How can a binder grip a surface where acidic and basic side chains sit among small oily patches? It has to accommodate the charges while covering the nonpolar surface between them. The target here is a CYTH domain-containing protein from the Patescibacteria group, and the binder is a nanobody. All structures and binding outcomes come from computation, not measurement.

Target: MQNEIEVRFLEINKDELLEKLKVLGADDHGEVMLEEVIIYDPELTWLKEKRFIRLRKSGENITCTYKEHRAQAVDGAHEIEFNVTDLDKACDLFEKIGLPPFRRQQKKRHTLTLGDTTIDIDTWPNIPTYVELEGPSEETLRTVAKNLGFDWGKEAVFDDAKMVIEGRYGIPVGTLRWFTFDRIE

Starting nanobody: EVQLVESGGGLVQPGGSLRLSCAASGFKSSRYATAWFRQAPGKEREGVSGISNITGRTYYADSVKGRFTISSDNAKNTVYLQMNSLRPEDTAVYYCARRVFDDDDDDYDFGEYYWGKGTLVTVSS

Structure prediction before any mutation:
Amino acid sequence: MQNEIEVRFLEINKDELLEKLKVLGADDHGEVMLEEVIIYDPELTWLKEKRFIRLRKSGENITCTYKEHRAQAVDGAHEIEFNVTDLDKACDLFEKIGLPPFRRQQKKRHTLTLGDTTIDIDTWPNIPTYVELEGPSEETLRTVAKNLGFDWGKEAVFDDAKMVIEGRYGIPVGTLRWFTFDRIE
Amino acid sequence: EVQLVESGGGLVQPGGSLRLSCAASGFKSSRYATAWFRQAPGKEREGVSGISNITGRTYYADSVKGRFTISSDNAKNTVYLQMNSLRPEDTAVYYCARRVFDDDDDDYDFGEYYWGKGTLVTVSS
């Protein structure tokens, strides 16, 4: 199994980046709206236990994922994932059994591949569009970034997306019930 | 132990101004973001404004944009909310909250915030 590393470049021009990627021969997989519902127990004890349910709709595909982090376990995490056919009905079921939706969130993700590198162009509500490069080595990513016109030393960001959104842009998503393009509260 | 203490609330007439303060103590990390929230009686808590104490970038809810200004004095470990042109619908308990970024956060959702006790703002003629 190969280790993957990732880097972000913030505040990019999407159209210009797509043109450069086309010239470089990237395979363009298109843009999707990711719609997610995050579910915690009503007393939010799961938040401290690093447990949650996520419903994620990507195009026609809807997945339900239960995650829990077990710091003392051999694998460190336990995950249950399966497909559902209707996001609203799944939310209604969870609510009926005592697990009401906690937060609704959206992002747009435009995915391309270039060799072993995955390029995700992400747009979150109120966040300038950024690009994420993920690949097998720093050397590969530095080469791709240079070919895309990024200055690694000045522009590379290694923080994860949550740190970018909450830490660099100051939007307190972890406390919000809505983080969507038409509603942030 | 960590602590967030809000102050500056009170009674004010419509069109008036108040400045809220959020003084923090006991936090060890220098990388954090601070936000203001409010909760009116019988309503859910709502976000008002946020600031990155790392970059200085700010966020405002649409309902307060242009009237409220968030700022930070990192040397005093204090964040302020200047509230101008106050309206009766701004009446609420105002809370500050802080998100600290540390090295043990492989979480797969957005992080946990520390909350102050709140300060009451009443806008009434």

Residues are numbered sequentially along each chain, not by an antibody scheme. Each variant is compared with the parent sequence, the best design up to that point.

Q: The binder's D105, in CDR3, grazes the target's D160. Does the D105E variant gain or lose predicted affinity?

A: Neither; predicted affinity is conserved, and the edit is not kept. The longer side chain forms a salt bridge with the target's K50, but an exposed ion pair may barely repay the cost of shedding water.

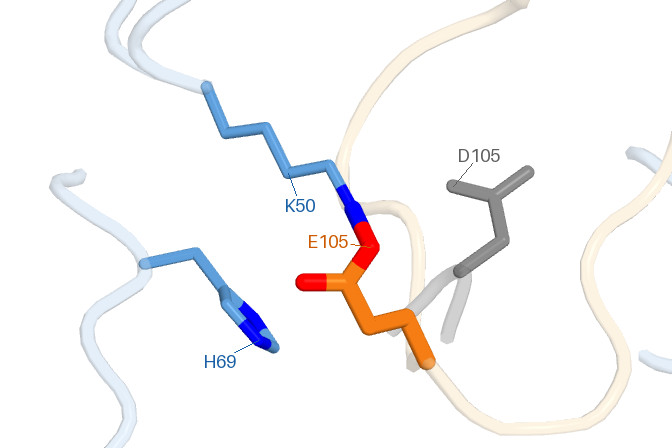
D105E beside the target's K50 and H69, with the old side chain gray, the new one orange and target residues blue. Throughout, dashed lines are the polar contacts of just the one model drawn; some don't hold up in repeat predictions, and the text doesn't count them.

Q: In the binder, A33 of CDR1 brushes the target's E166, and F101 of CDR3 lies against its M163, E166 and G167. What happens to binding with A33V and F101L?

A: Predicted binding improves greatly, and both edits enter the parent sequence. V33 rests against the target's E166 and G170, while L101 keeps M163 and E166. The aliphatic pair may fit this helix better, although the binder's G111 loses a backbone hydrogen bond to E166. Neither edit can be credited alone.

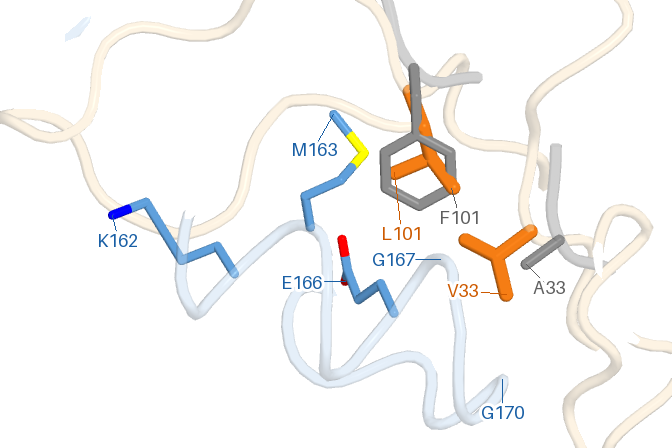
F101L and A33V near the target's M163, E166, G167 and G170.

Q: The binder's Y113, in CDR3, hydrogen-bonds to the target's E166 and covers P172, G174 and T175. Is Y113T an upgrade or a downgrade?

A: A large predicted upgrade, and it joins the parent sequence. T113 touches and hydrogen-bonds to the target's T175, and the binder's V33 now reaches P172. Some contacts elsewhere disappear, but removing the ring may let the binder settle more comfortably.

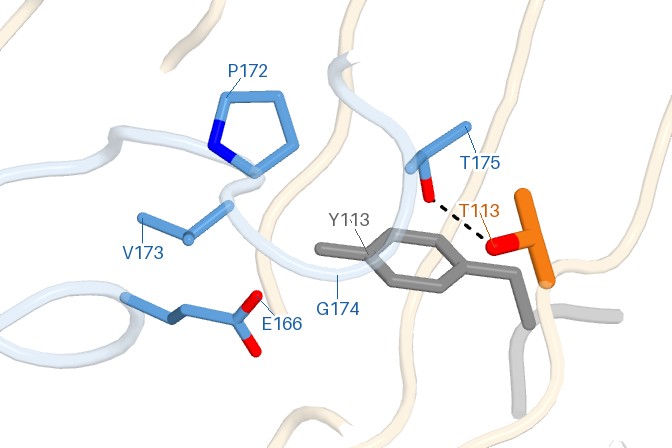
Y113T among the target's E166, P172, G174 and T175.

Q: The binder's D106, in CDR3, sits against the target's similarly charged D160. What is the binding outcome of D106P?

A: A large predicted reduction, so the edit is dropped. No reliable bound arrangement emerges. Proline removes a possible repulsion, but the loop may depend on aspartate for its shape.

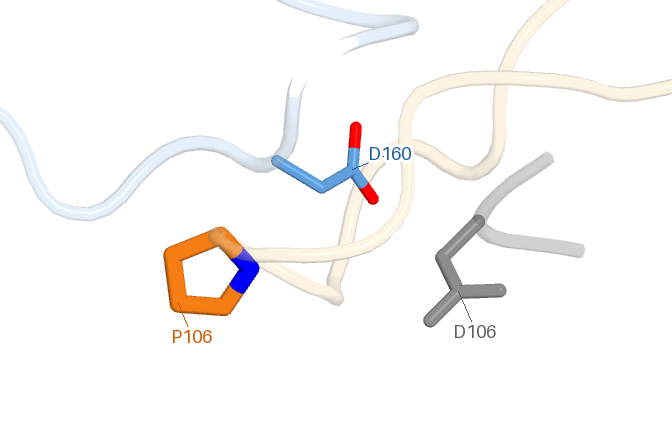
D106P near the target's D160, with the variant laid onto the parent's pose.

Q: In CDR3, L101 contacts the target's K162, M163 and E166, while D105 now forms a salt bridge with K50 and a backbone hydrogen bond to K162. Does the variant with L101Y and D105T gain or lose affinity?

A: It loses much of its predicted affinity and is discarded. Y101 adds a hydrogen bond to E166, but T105 only skims D160 and K162. The lost polar links or the return of a ring at 101 could be responsible.

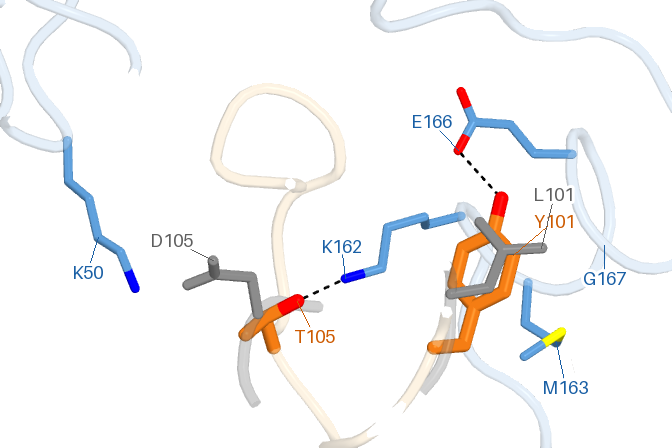
L101Y and D105T near the target's K50, K162, M163 and E166.

Q: The binder's R57, in CDR2, pairs with the target's E11 and leans on R168 and Y169. Its D107, in CDR3, grazes the target's F52 and K162. What happens to binding with R57Y and D107W?

A: Predicted binding deteriorates sharply, and the parent sequence stands. Y57 keeps the same neighbours, trading the salt bridge for a hydrogen bond, while W107 hardly meets K162. A large ring with little to cover may disturb CDR3, though the edits' effects cannot be separated.

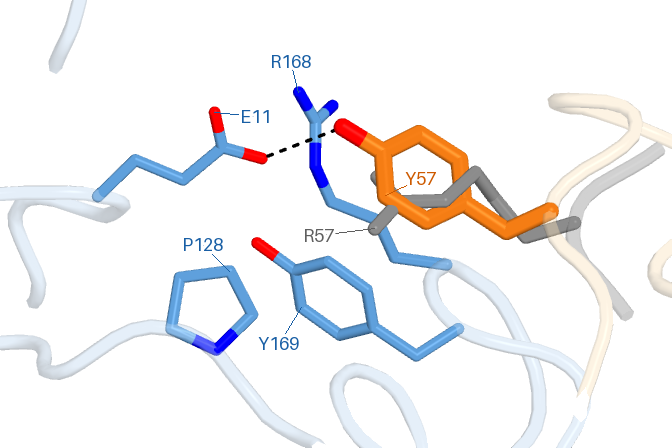
R57Y beside the target's E11, R168 and Y169.

Q: The binder's R31, in CDR1, touches the target's M163. Its R99, in CDR3, forms a salt bridge with E166 and lies along P172 and G174, close to the positive K162. Is the variant with R31Y and R99W an upgrade or a downgrade?

A: A large predicted downgrade, which is not kept. The binder docks differently: Y31 brushes the target's A71, and W99 hydrogen-bonds to D160 and meets K162 and M163. Losing the E166 pairing may unseat the original arrangement.

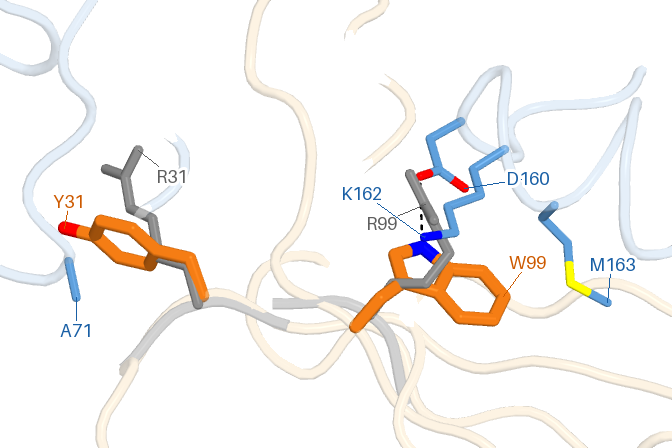
R99W and R31Y near the target's A71, D160, K162 and M163, with the old binder laid onto the new pose.

Q: The binder's D109, in CDR3, contacts the target's I38 and F52, makes a backbone hydrogen bond to Y40 and pairs with R103. Its R57 pairs with E11. What is the binding outcome of R57A with D109E?

A: No meaningful shift is predicted, so the parent sequence stays. A57 still touches Y169, and E109 retains I38, F52 and Y40. Both salt bridges vanish, suggesting that neither is essential.

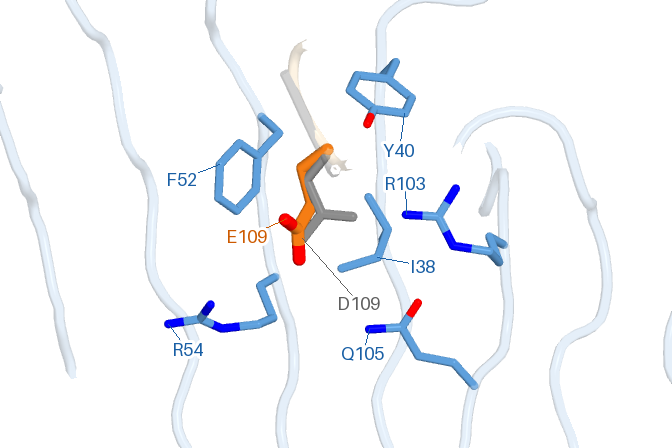
D109E among the target's I38, Y40, F52 and R103.

Q: The binder's I51, in CDR2, skims the target's G170, and its Y108, in CDR3, lies against R103, K162 and V173. Does the variant with I51S and Y108W gain or lose affinity?

A: Neither; modelled affinity is conserved, and the edits are left behind. S51 remains marginal, while W108 spreads across the target's W124, A161, K162, I165, E166, V173 and G174. This pocket seems to accept a larger ring, without evident benefit.

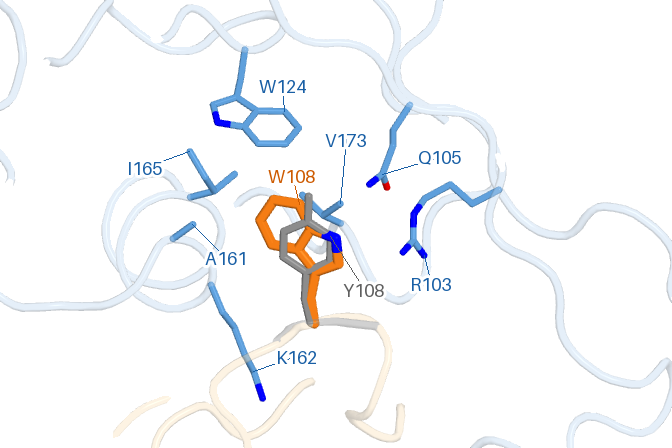
Y108W among the target's W124, A161, K162, I165 and V173.

Q: The binder's T58, in CDR2, grazes the target's Y169, and its D109 engages I38, Y40, F52 and R103. What happens to binding with T58R and D109G?

A: Predicted binding deteriorates badly, and neither edit is kept. R58 stays peripheral, and G109 retains only the backbone bond to Y40. Since the E109 variant holds level without the R103 bridge, lost packing or a floppier loop is a likelier cause, though T58R may contribute.

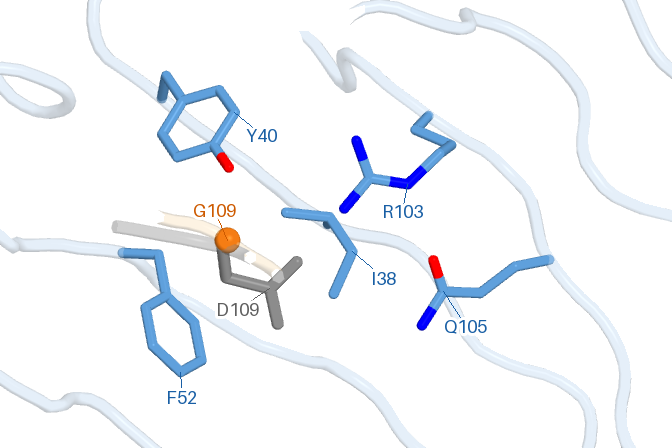
D109G near the target's I38, Y40, F52 and R103.

Q: The binder's S52, in CDR2, hydrogen-bonds to the backbone of the target's G167. Its F110, in CDR3, nestles against K50, F52 and H69. Is the variant with S52R and F110Y an upgrade or a downgrade?

A: A steep predicted downgrade, so it is set aside. The complex has no dependable geometry. Arginine may be too bulky so near the target's backbone, or the added hydroxyl may fit poorly.

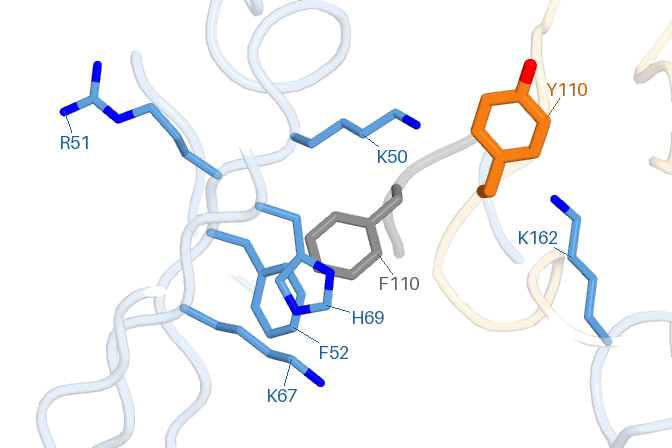
F110Y near the target's K50, F52 and H69, with the variant laid onto the parent's pose.

Q: The binder's T55, in CDR2, touches the target's R168 and hydrogen-bonds to its backbone. Its E112, in CDR3, brushes K48. What is the binding outcome of T55M with E112S?

A: A large predicted reduction, leaving the parent sequence unchanged. The binder's placement becomes uncertain. Methionine lacks threonine's hydroxyl, which may cost that hydrogen bond, but E112S cannot be excluded.

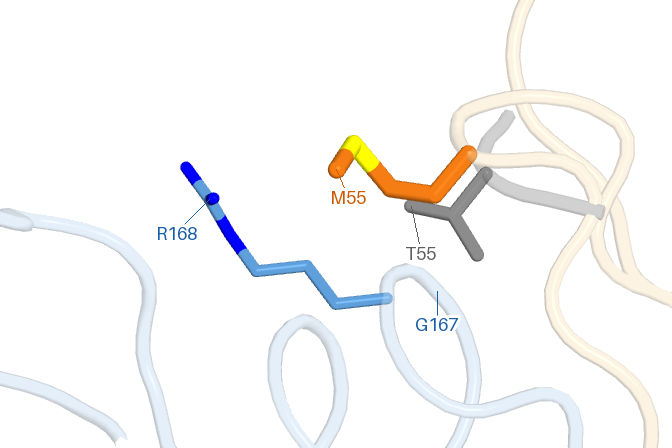
T55M beside the target's G167 and R168.

Q: The binder's Y59, in CDR2, covers the target's I171, P172 and I184 and hydrogen-bonds to the I184 backbone. Its D106 adjoins D160. Does the variant with Y59F and D106L gain or lose affinity?

A: It loses predicted affinity heavily and is dropped. No convincing docking remains. The missing tyrosine hydroxyl could matter, but this result, like that of D106P, also fits a need for aspartate at 106.

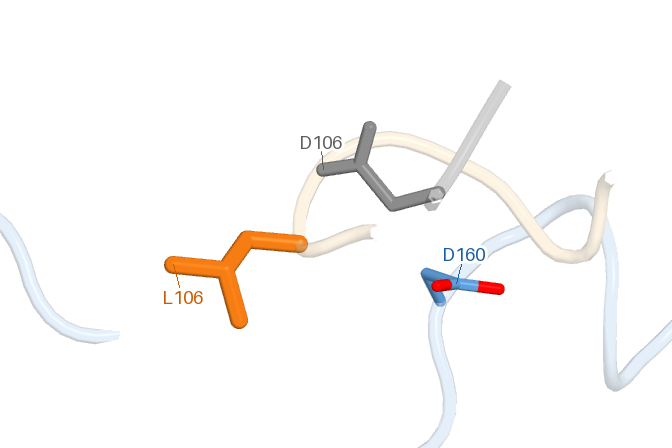
D106L near the target's D160, with the variant laid onto the parent's pose.

Q: The binder's Y108 rests against the target's R103, K162 and V173. What happens to binding with Y108F?

A: Predicted binding stays about level, and the parent sequence is retained. F108 contacts the target's W124, K162, I165, E166 and V173. The hydroxyl appears dispensable in this partly oily pocket.

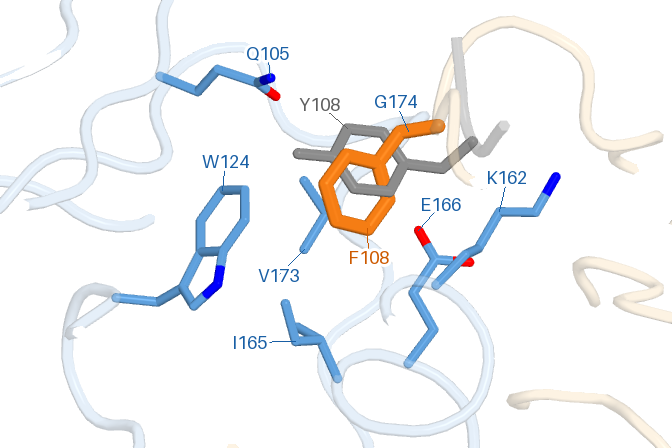
Y108F among the target's W124, K162, I165, E166 and V173.

Q: The binder's R99 pairs with the target's E166 and lies along P172 and G174, with K162 nearby. Is R99Q an upgrade or a downgrade?

A: A large predicted downgrade, and it is not kept. No trustworthy bound arrangement is found. Together with the W99 variant, this single edit suggests that arginine's reach and charge toward E166 outweigh any repulsion from K162.

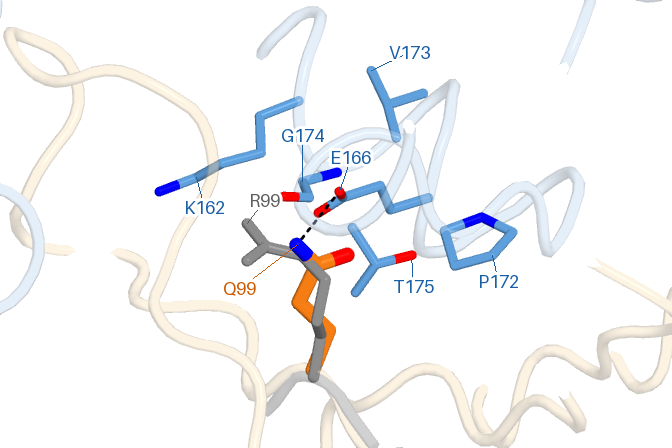
R99Q near the target's K162, E166, P172 and G174.

The best design overall carries A33V, F101L and Y113T, and its predicted binding is far better than that of the starting nanobody.

Final nanobody: EVQLVESGGGLVQPGGSLRLSCAASGFKSSRYVTAWFRQAPGKEREGVSGISNITGRTYYADSVKGRFTISSDNAKNTVYLQMNSLRPEDTAVYYCARRVLDDDDDDYDFGETYWGKGTLVTVSS

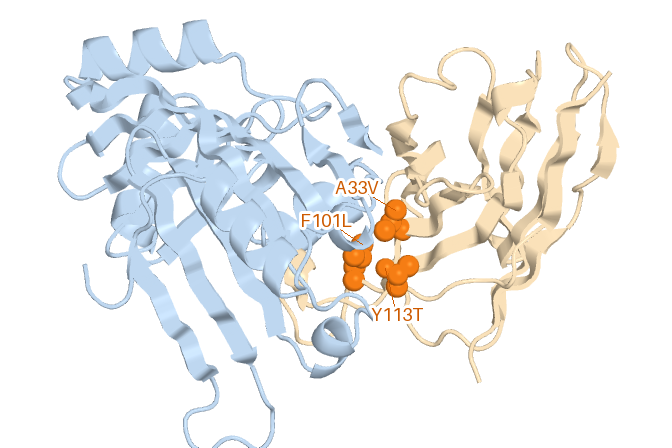
The final complex, with the target pale blue, the binder pale orange and side chains that differ from the start as orange spheres.

The predictions favor a close fit along the target's K162 to T175 stretch. On the binder, that means arginine at 99 facing E166, the small polar threonine at 113 against T175, and the aliphatic pair V33 and L101. They also favor keeping S52, T55 and Y59, which hydrogen-bond to the target's backbone, although each is changed only alongside another edit.

Elsewhere in CDR3, the predictions favor acidic residues at 105 and 106, a side chain at 109 that reaches the target's I38 and F52, and phenylalanine at 110. Position 108 accepts any of the three aromatics tried, and the salt bridges to the target's E11 and R103 look expendable. The changes to avoid are replacing R99, putting proline at 106 and, less certainly, trading the loop's aspartates for uncharged residues. Extra contacts alone are no guarantee of better predicted binding.